The binder covers a methionine-rich face of the copper chaperone PCu(A)C from Xanthomonadales, made up of several strands and an adjoining proline-rich loop. All structures and effects on binding described here are computed rather than measured.

Target: MNACLRRLGLLLLLAASGCVQAQDAAPAADAPLVASDAWIRTPPPGSPVMAGYVTLRNDGVREVRFAKLRSDAFGAIEIHEMRDSGGMMRMRPVPELVIQPGDTETLAPGGLHLMLFRPTRELADGTKVTIDLLIEDGAPMPVEFELRADAP

Starting binder, 63 residues: MSISELFEALENPNLSLEEKRELIREQFKAMFGVDIDPESMFEILPPYDPKMAKIFAKVLEER

Computed backbone of the complex, before any changes:
């Protein structure tokens, strides 16, 4: 039984990860968003919906807008907002985010967030998921989210 | 608690309505990290998880 540990194989995978870091090219000229602190709350097993969070800064000179997002990890993604109403939070959909030049939009618990419907697979703590922001009049912007119990 | 365990608890006739509502609230808090009005989720879930929406609506309607 060939149960030999392939430490060299693991090193090769780390080298491929290094190639991923080399892909930190600037966003497209028309959509220069910078994403930080992107995470998804790890839910109870079998949950049909999850919540995603991220900080988005527009370092460009034009407004950036998007209404749609896409990921192979979810069947649908919507932008929602929570508001405090009588001591309990209530959600409503937000049809579009618009981020002016020089502005930062923060999606965080208790406020704006991504509703991530119908996970296509079980997602464990520490898993990384790519969600594409479908920028209007621009290239899609991939953002890597990490599943976490708490904010980074 | 898993969704399967939640569904079994919501079908348990030995739990009071108040206990079932608290389980739903705890589930949403585990999903979102904050206390959510369950009625808000009733409006959102039907197109995405009609089974969960139906089960939750039954509990919420019984008050």
């Amino acid at each position: 039984m060939n149960a030999c540990l392939r430490r060299l194989g693991l090193l090769l995978l780390l080298a491929a990860s290094g190639c991923v870091q080399a892909q930190d090219a600037a966003p497209a000229a028309d959509a220069p968003l910078v994403a930080s602190d992107a995470w998804i709350r790890t839910p109870p097993p079998g949950s049909p919906v999850m919540a995603g969070y991220v900080t988005l800064r527009n370092d460009g000179v034009r407004e950036v807008r998007f209404a749609k997002l896409r990921s192979d990890a979810f069947g649908a993604i919507e932008i929602h907002e929570m508001r405090d109403s009588g001591g309990m939070m209530r959600m409503r959909p937000v049809p579009e985010l618009v981020i002016q030049p020089g502005d930062t939009e923060t999606l965080a618990p208790g406020g704006l967030h991504l509703m991530l419907f119908r996970p296509t697979r079980e997602l464990a703590d520490g898993t990384k998921v790519t969600i594409d922001l479908l920028i209007e009049d621009g290239a899609p912007m991939p953002v890597e989210f990490e599943l976490r119990a708490d904010a980074p | 608690m898993s969704i399967s365990e939640l569904f079994e608890a919501l079908e348990n006739p030995n739990l009071s309505l108040e206990e079932k509502r608290e389980l739903i609230r705890e589930q949403f808090k585990a999903m979102f990290g904050v206390d959510i009005d369950p009625e808000s989720m009733f409006e959102i879930l039907p197109p995405y998880d009609p089974k969960m929406a139906k089960i939750f609506a039954k509990v919420l309607e019984e008050r």

Substitutions always refer to the binder, and the starting design is the first lead.

## Trial 1: A30Q/F32Y

In helix 2, A30 touches target P44. F32 lies among target V49, A51, M82, M91 and M115, with backbone hydrogen bonds to target R41 and Y53. A30Q/F32Y, placed in the current lead, shifts predicted binding very unfavorably. No reliable pose emerges. A hydroxyl may be costly in this nonpolar pocket, although Q30 could also contribute.

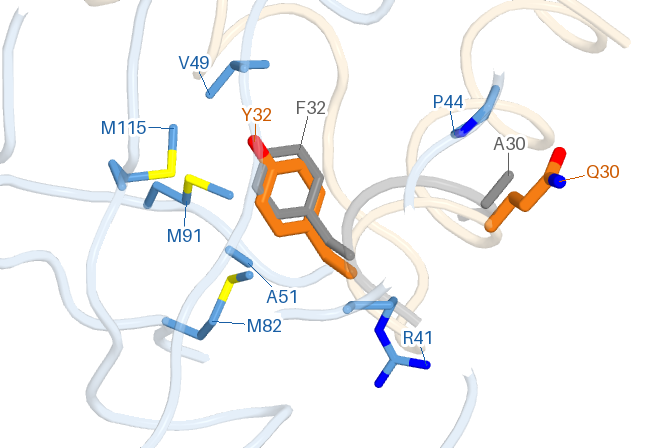
F32Y and A30Q near target R41, P44, M82, M91 and M115, with old side chains gray, new ones orange and target residues blue. Dashes in these pictures mark polar contacts in a single prediction; a bond that most other predictions lack is treated as absent in the text.

## Trial 2: A30Y/I44H

A30 meets target P44, while I44 in helix 3 rests against target H80, M91 and F117. The modelled interaction suffers with A30Y/I44H. Y30 keeps its partner, but H44 loses target F117, and binder F32 and Y48 also lose contacts. Histidine may be too polar here, though neither substitution is isolated.

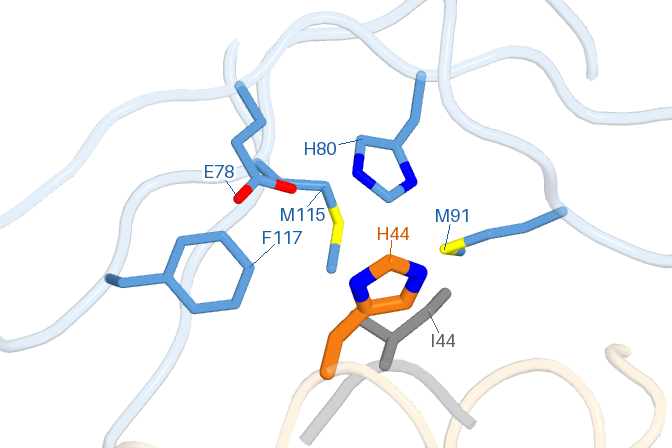
I44H beside target H80, M91 and F117.

## Trial 3: S40T

S40 in helix 3 lies against target R90. Between the current lead and S40T, neither is clearly the better predicted binder. Threonine keeps that contact and hydrogen-bonds to the target M91 backbone, with no evident gain. Serine stays.

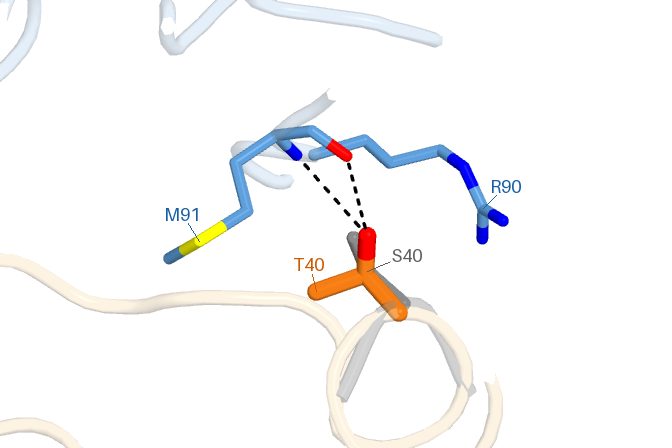
S40T with target R90 and M91.

## Trial 4: F32I/I36M

F32 occupies the methionine-lined pocket, and loop residue I36 touches target M82 and M91. Predictions for F32I/I36M suggest poorer binding. M36 retains both partners, whereas I32 reaches neither, and the backbone bond between binder D35 and target M89 disappears. Isoleucine may be too short to replace the ring, but M36 could share responsibility.

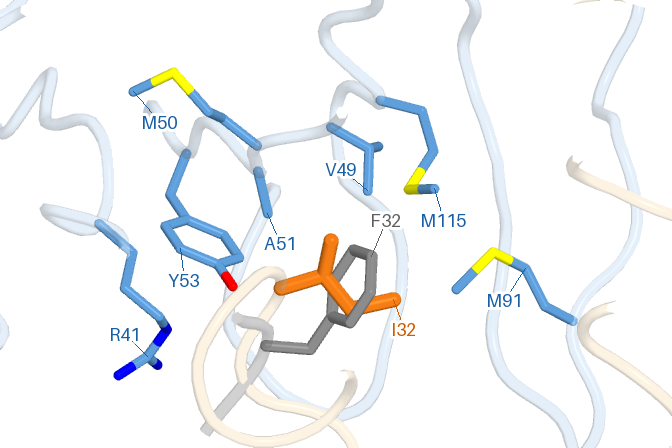
F32I among target V49, M50, A51, M91 and M115.

## Trial 5: F32W

The F32W variant enlarges the ring that sits between target V49, A51 and the methionines. It is predicted to be the weaker binder. Tryptophan keeps these contacts and adds target M50, but its backbone bonds to target R41 and Y53 are absent, and binder R25 leaves target M88. The larger ring probably fits less comfortably.

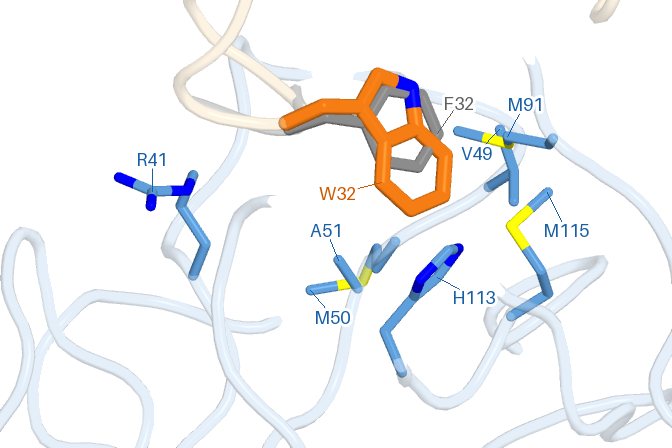
F32W among target V49, M50, M91 and M115.

## Trial 6: M31G/F32Y

M31 in helix 2 touches target S47, next to the pocket holding F32. With M31G/F32Y in place, expected binding is far weaker, and the binder cannot be positioned reliably. Tyrosine is common to both trials with this result, implicating its hydroxyl, although glycine may also destabilize the helix.

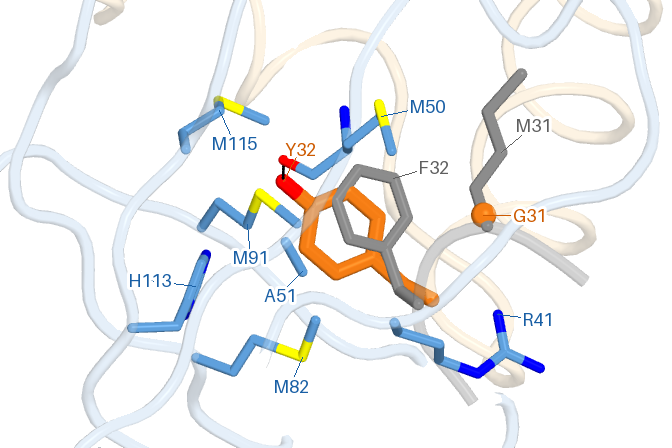
F32Y and M31G near target R41, M50, M82, M91 and M115.

## Trial 7: I3T/E43I

I3 in helix 1 covers target G46, S47 and P48 and bonds to P45 backbone to backbone. E43 in helix 3 has no consistent partner. I3T/E43I shifts predicted binding unfavorably. T3 adds hydrogen bonds to the target loop's backbone but loses nonpolar contact with S47 and P48. I43 only grazes target M91, which binder M41 leaves. The polar gains apparently fail to repay the lost packing.

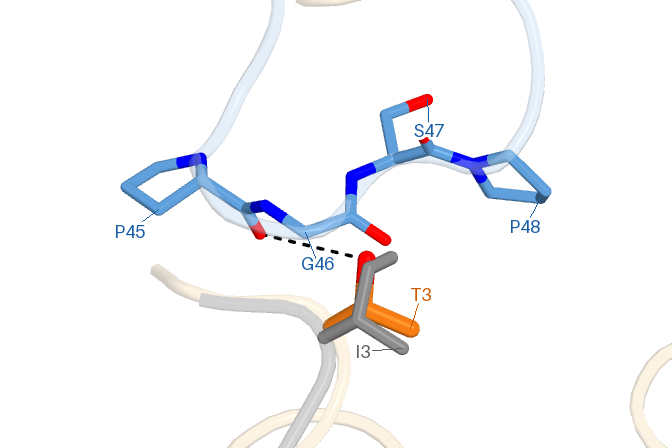
I3T against target P45, G46, S47 and P48.

## Trial 8: Y48R

Loop residue Y48 contacts target A76, E78, F117 and R118, and hydrogen-bonds to E78. The computed interaction suffers with Y48R. The binder moves, leaving R48 against target E78 and P93 and breaking the backbone bond between binder I3 and target P45. The aromatic ring may help anchor this edge in a way flexible arginine cannot.

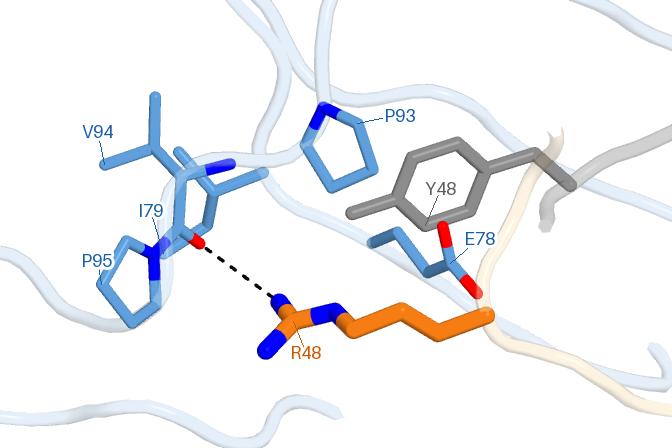
Y48R near target E78 and P93, with the old binder laid onto the new pose.

## Trial 9: I36W/S40D

I36 touches target M82 and M91, and S40 touches target R90. Of the current lead and I36W/S40D, the lead is by far the better predicted binder. D40 forms a salt bridge with target R90, and W36 adds target M89. However, binder R25, F32 and V34 each lose a methionine contact, suggesting that tryptophan crowds its neighbors.

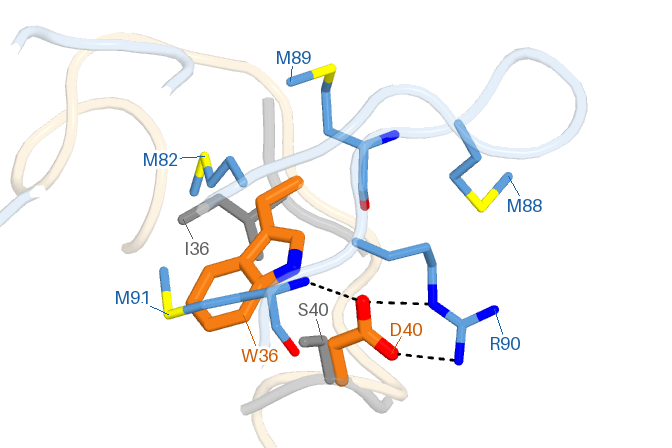
I36W and S40D beside target M82, M89, R90 and M91.

## Trial 10: A30L/S40E

A30 and S40 contact target P44 and R90, respectively. Modelling A30L/S40E suggests poorer binding. Both contacts persist and E40 adds a salt bridge to target R90, so the contacts do not explain the decline. Binder D37 already pairs with that arginine, perhaps making another acid redundant.

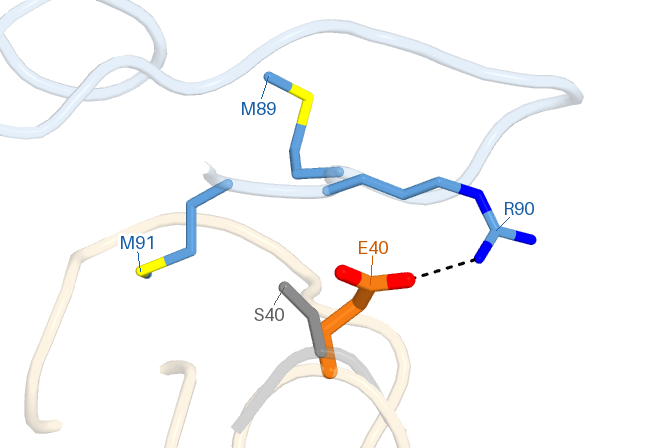
S40E with target M89, R90 and M91.

## Trial 11: I3F/I36Y

The I3F/I36Y variant changes I3, on the target's proline-rich loop, and I36, against target M82 and M91. It is expected to be a much weaker binder. F3 preserves the loop contacts, but Y36 loses target M82, and binder D35 loses its backbone bond to target M89. As with tryptophan, bulk at position 36 is the likely problem.

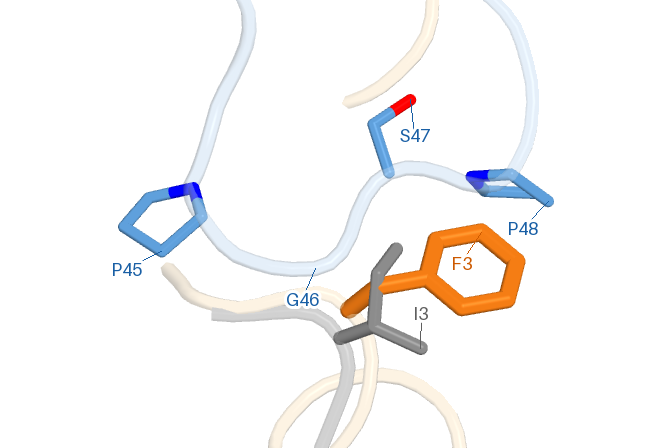
I3F against target P45, G46, S47 and P48.

## Trial 12: Q27T

Q27 in helix 2 rests on target P44. With Q27T in place, predicted binding is stronger, and this variant becomes the current lead. Threonine only brushes that proline, while binder S2 now reaches target P45. The shorter side chain may let the binder's N-terminus settle against the loop.

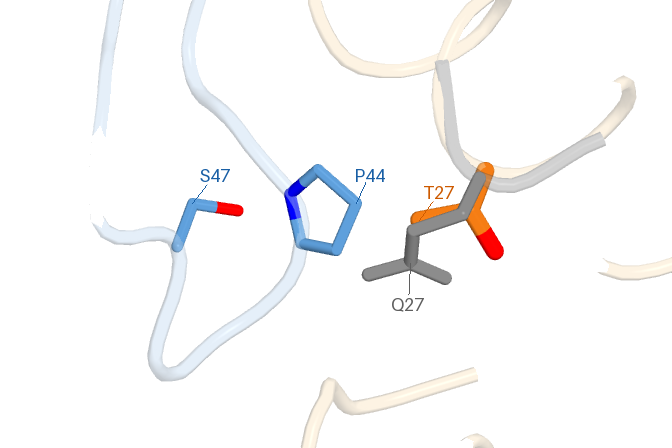
Q27T near target P44 and S47.

## Trial 13: V34Y/D49V

Both positions lie in loops, V34 against target M82 and M89, and D49 against target P48. V34Y/D49V shifts predicted binding favorably, and both are carried forward. Y34 keeps the methionines and extends to target P109 and G110, while binder V49 offers target P48 a nonpolar partner. Either could explain the gain, which comes despite binder F32 losing its bond to target Y53.

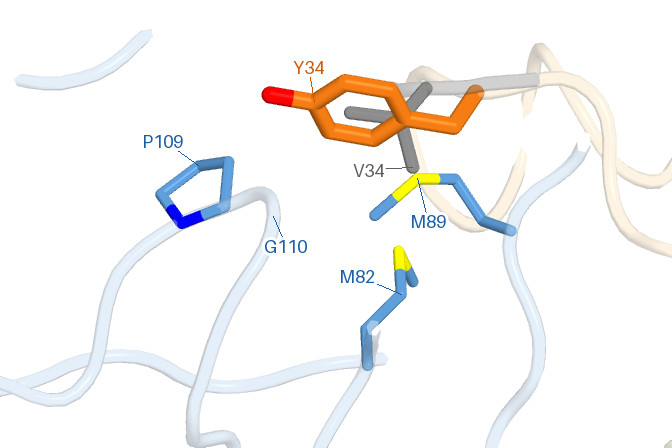
V34Y with target M82, M89, P109 and G110.

## Trial 14: D35G/D37S

Loop residues D35 and D37 both hydrogen-bond to target M89, backbone to backbone. D37 also touches target M88 and forms a salt bridge with target R90. The modelled interaction suffers with D35G/D37S. S37 keeps only its backbone bond, and G35 makes just glancing contact. Lost charge pairing and a more flexible loop are both plausible causes.

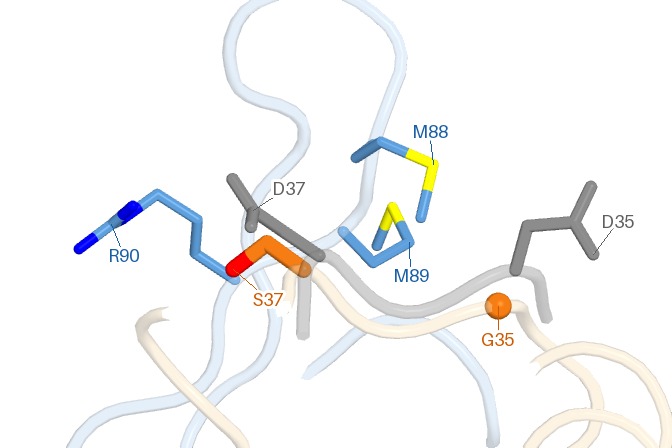
D35G and D37S along target M88, M89 and R90.

## Trial 15: I3F/M31I

I3 covers target P45 through P48, and M31 now touches target S47 and V49. Of the current lead and I3F/M31I, the better predicted binder is the variant, which takes over. F3 additionally reaches target P44. I31 contacts target V49 and M50, and its backbone bonds to target R41. Broader nonpolar coverage may underlie the gain, and the result further implicates I36Y in trial 11.

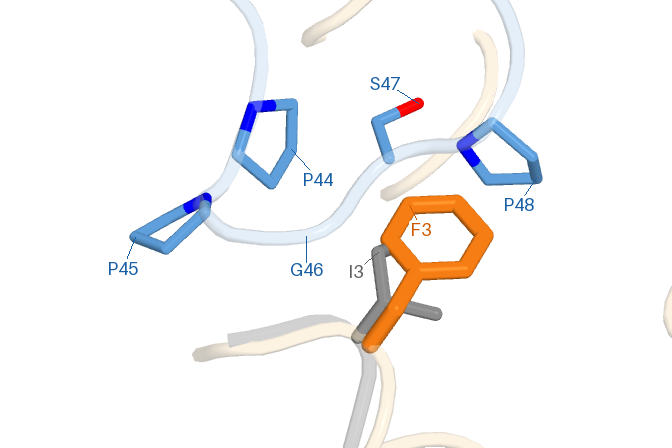
I3F against target P44, P45, G46, S47 and P48.

## Trial 16: F32L

In the current lead, F32 contacts target A51, M82, M91 and M115. Predictions for F32L suggest poorer binding. Leucine gains a backbone bond to target Y53 but keeps only M91 of those partners, and binder D35 loses its bond to target M89. Leucine probably underfills the pocket, so phenylalanine stays.

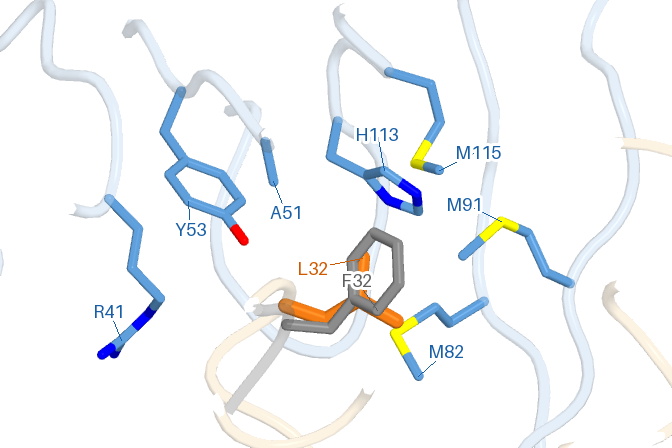
F32L among target A51, Y53, M82, M91 and M115.

## Final design and target preferences

The best design carries I3F/Q27T/M31I/V34Y/D49V. It has a confidently modelled interface and is predicted to bind far better than the start.

Final binder: MSFSELFEALENPNLSLEEKRELIRETFKAIFGYDIDPESMFEILPPYVPKMAKIFAKVLEER

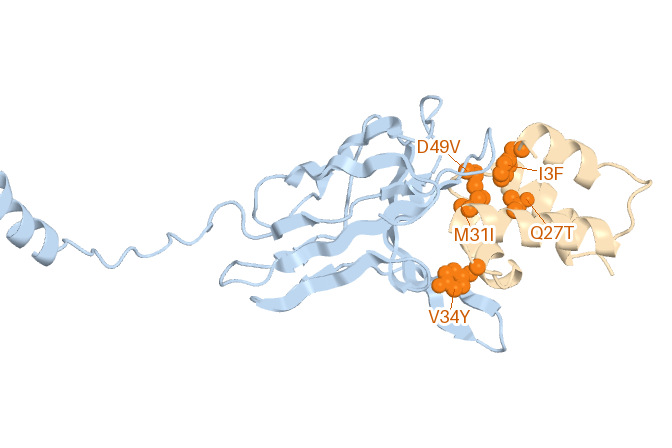
The final complex, with the target pale blue, the binder pale orange and side chains differing from the start as orange spheres.

The predictions favor phenylalanine at binder position 32, in the pocket formed by target A51, M82, M91 and M115. Around it, they favor isoleucine at 36 and 44, Y48 against target E78 and F117, and the D35 and D37 backbones bonded to target M89, with D37 also pairing with target R90. Position 40 accepts serine or threonine.

Along target P44 through M50, they favor threonine at 27 and the nonpolar F3, I31 and V49 on the binder, while binder Y34 extends coverage to target P109 and G110. Apart from threonine, these gains come only in pairs.

The predictions argue against replacing F32 or putting arginine at 48. Less certainly, because the evidence comes from paired substitutions, they disfavor aromatics at 36, larger residues at 30, acids at 40, and trading nonpolar packing for polar side chains at 3 or 44.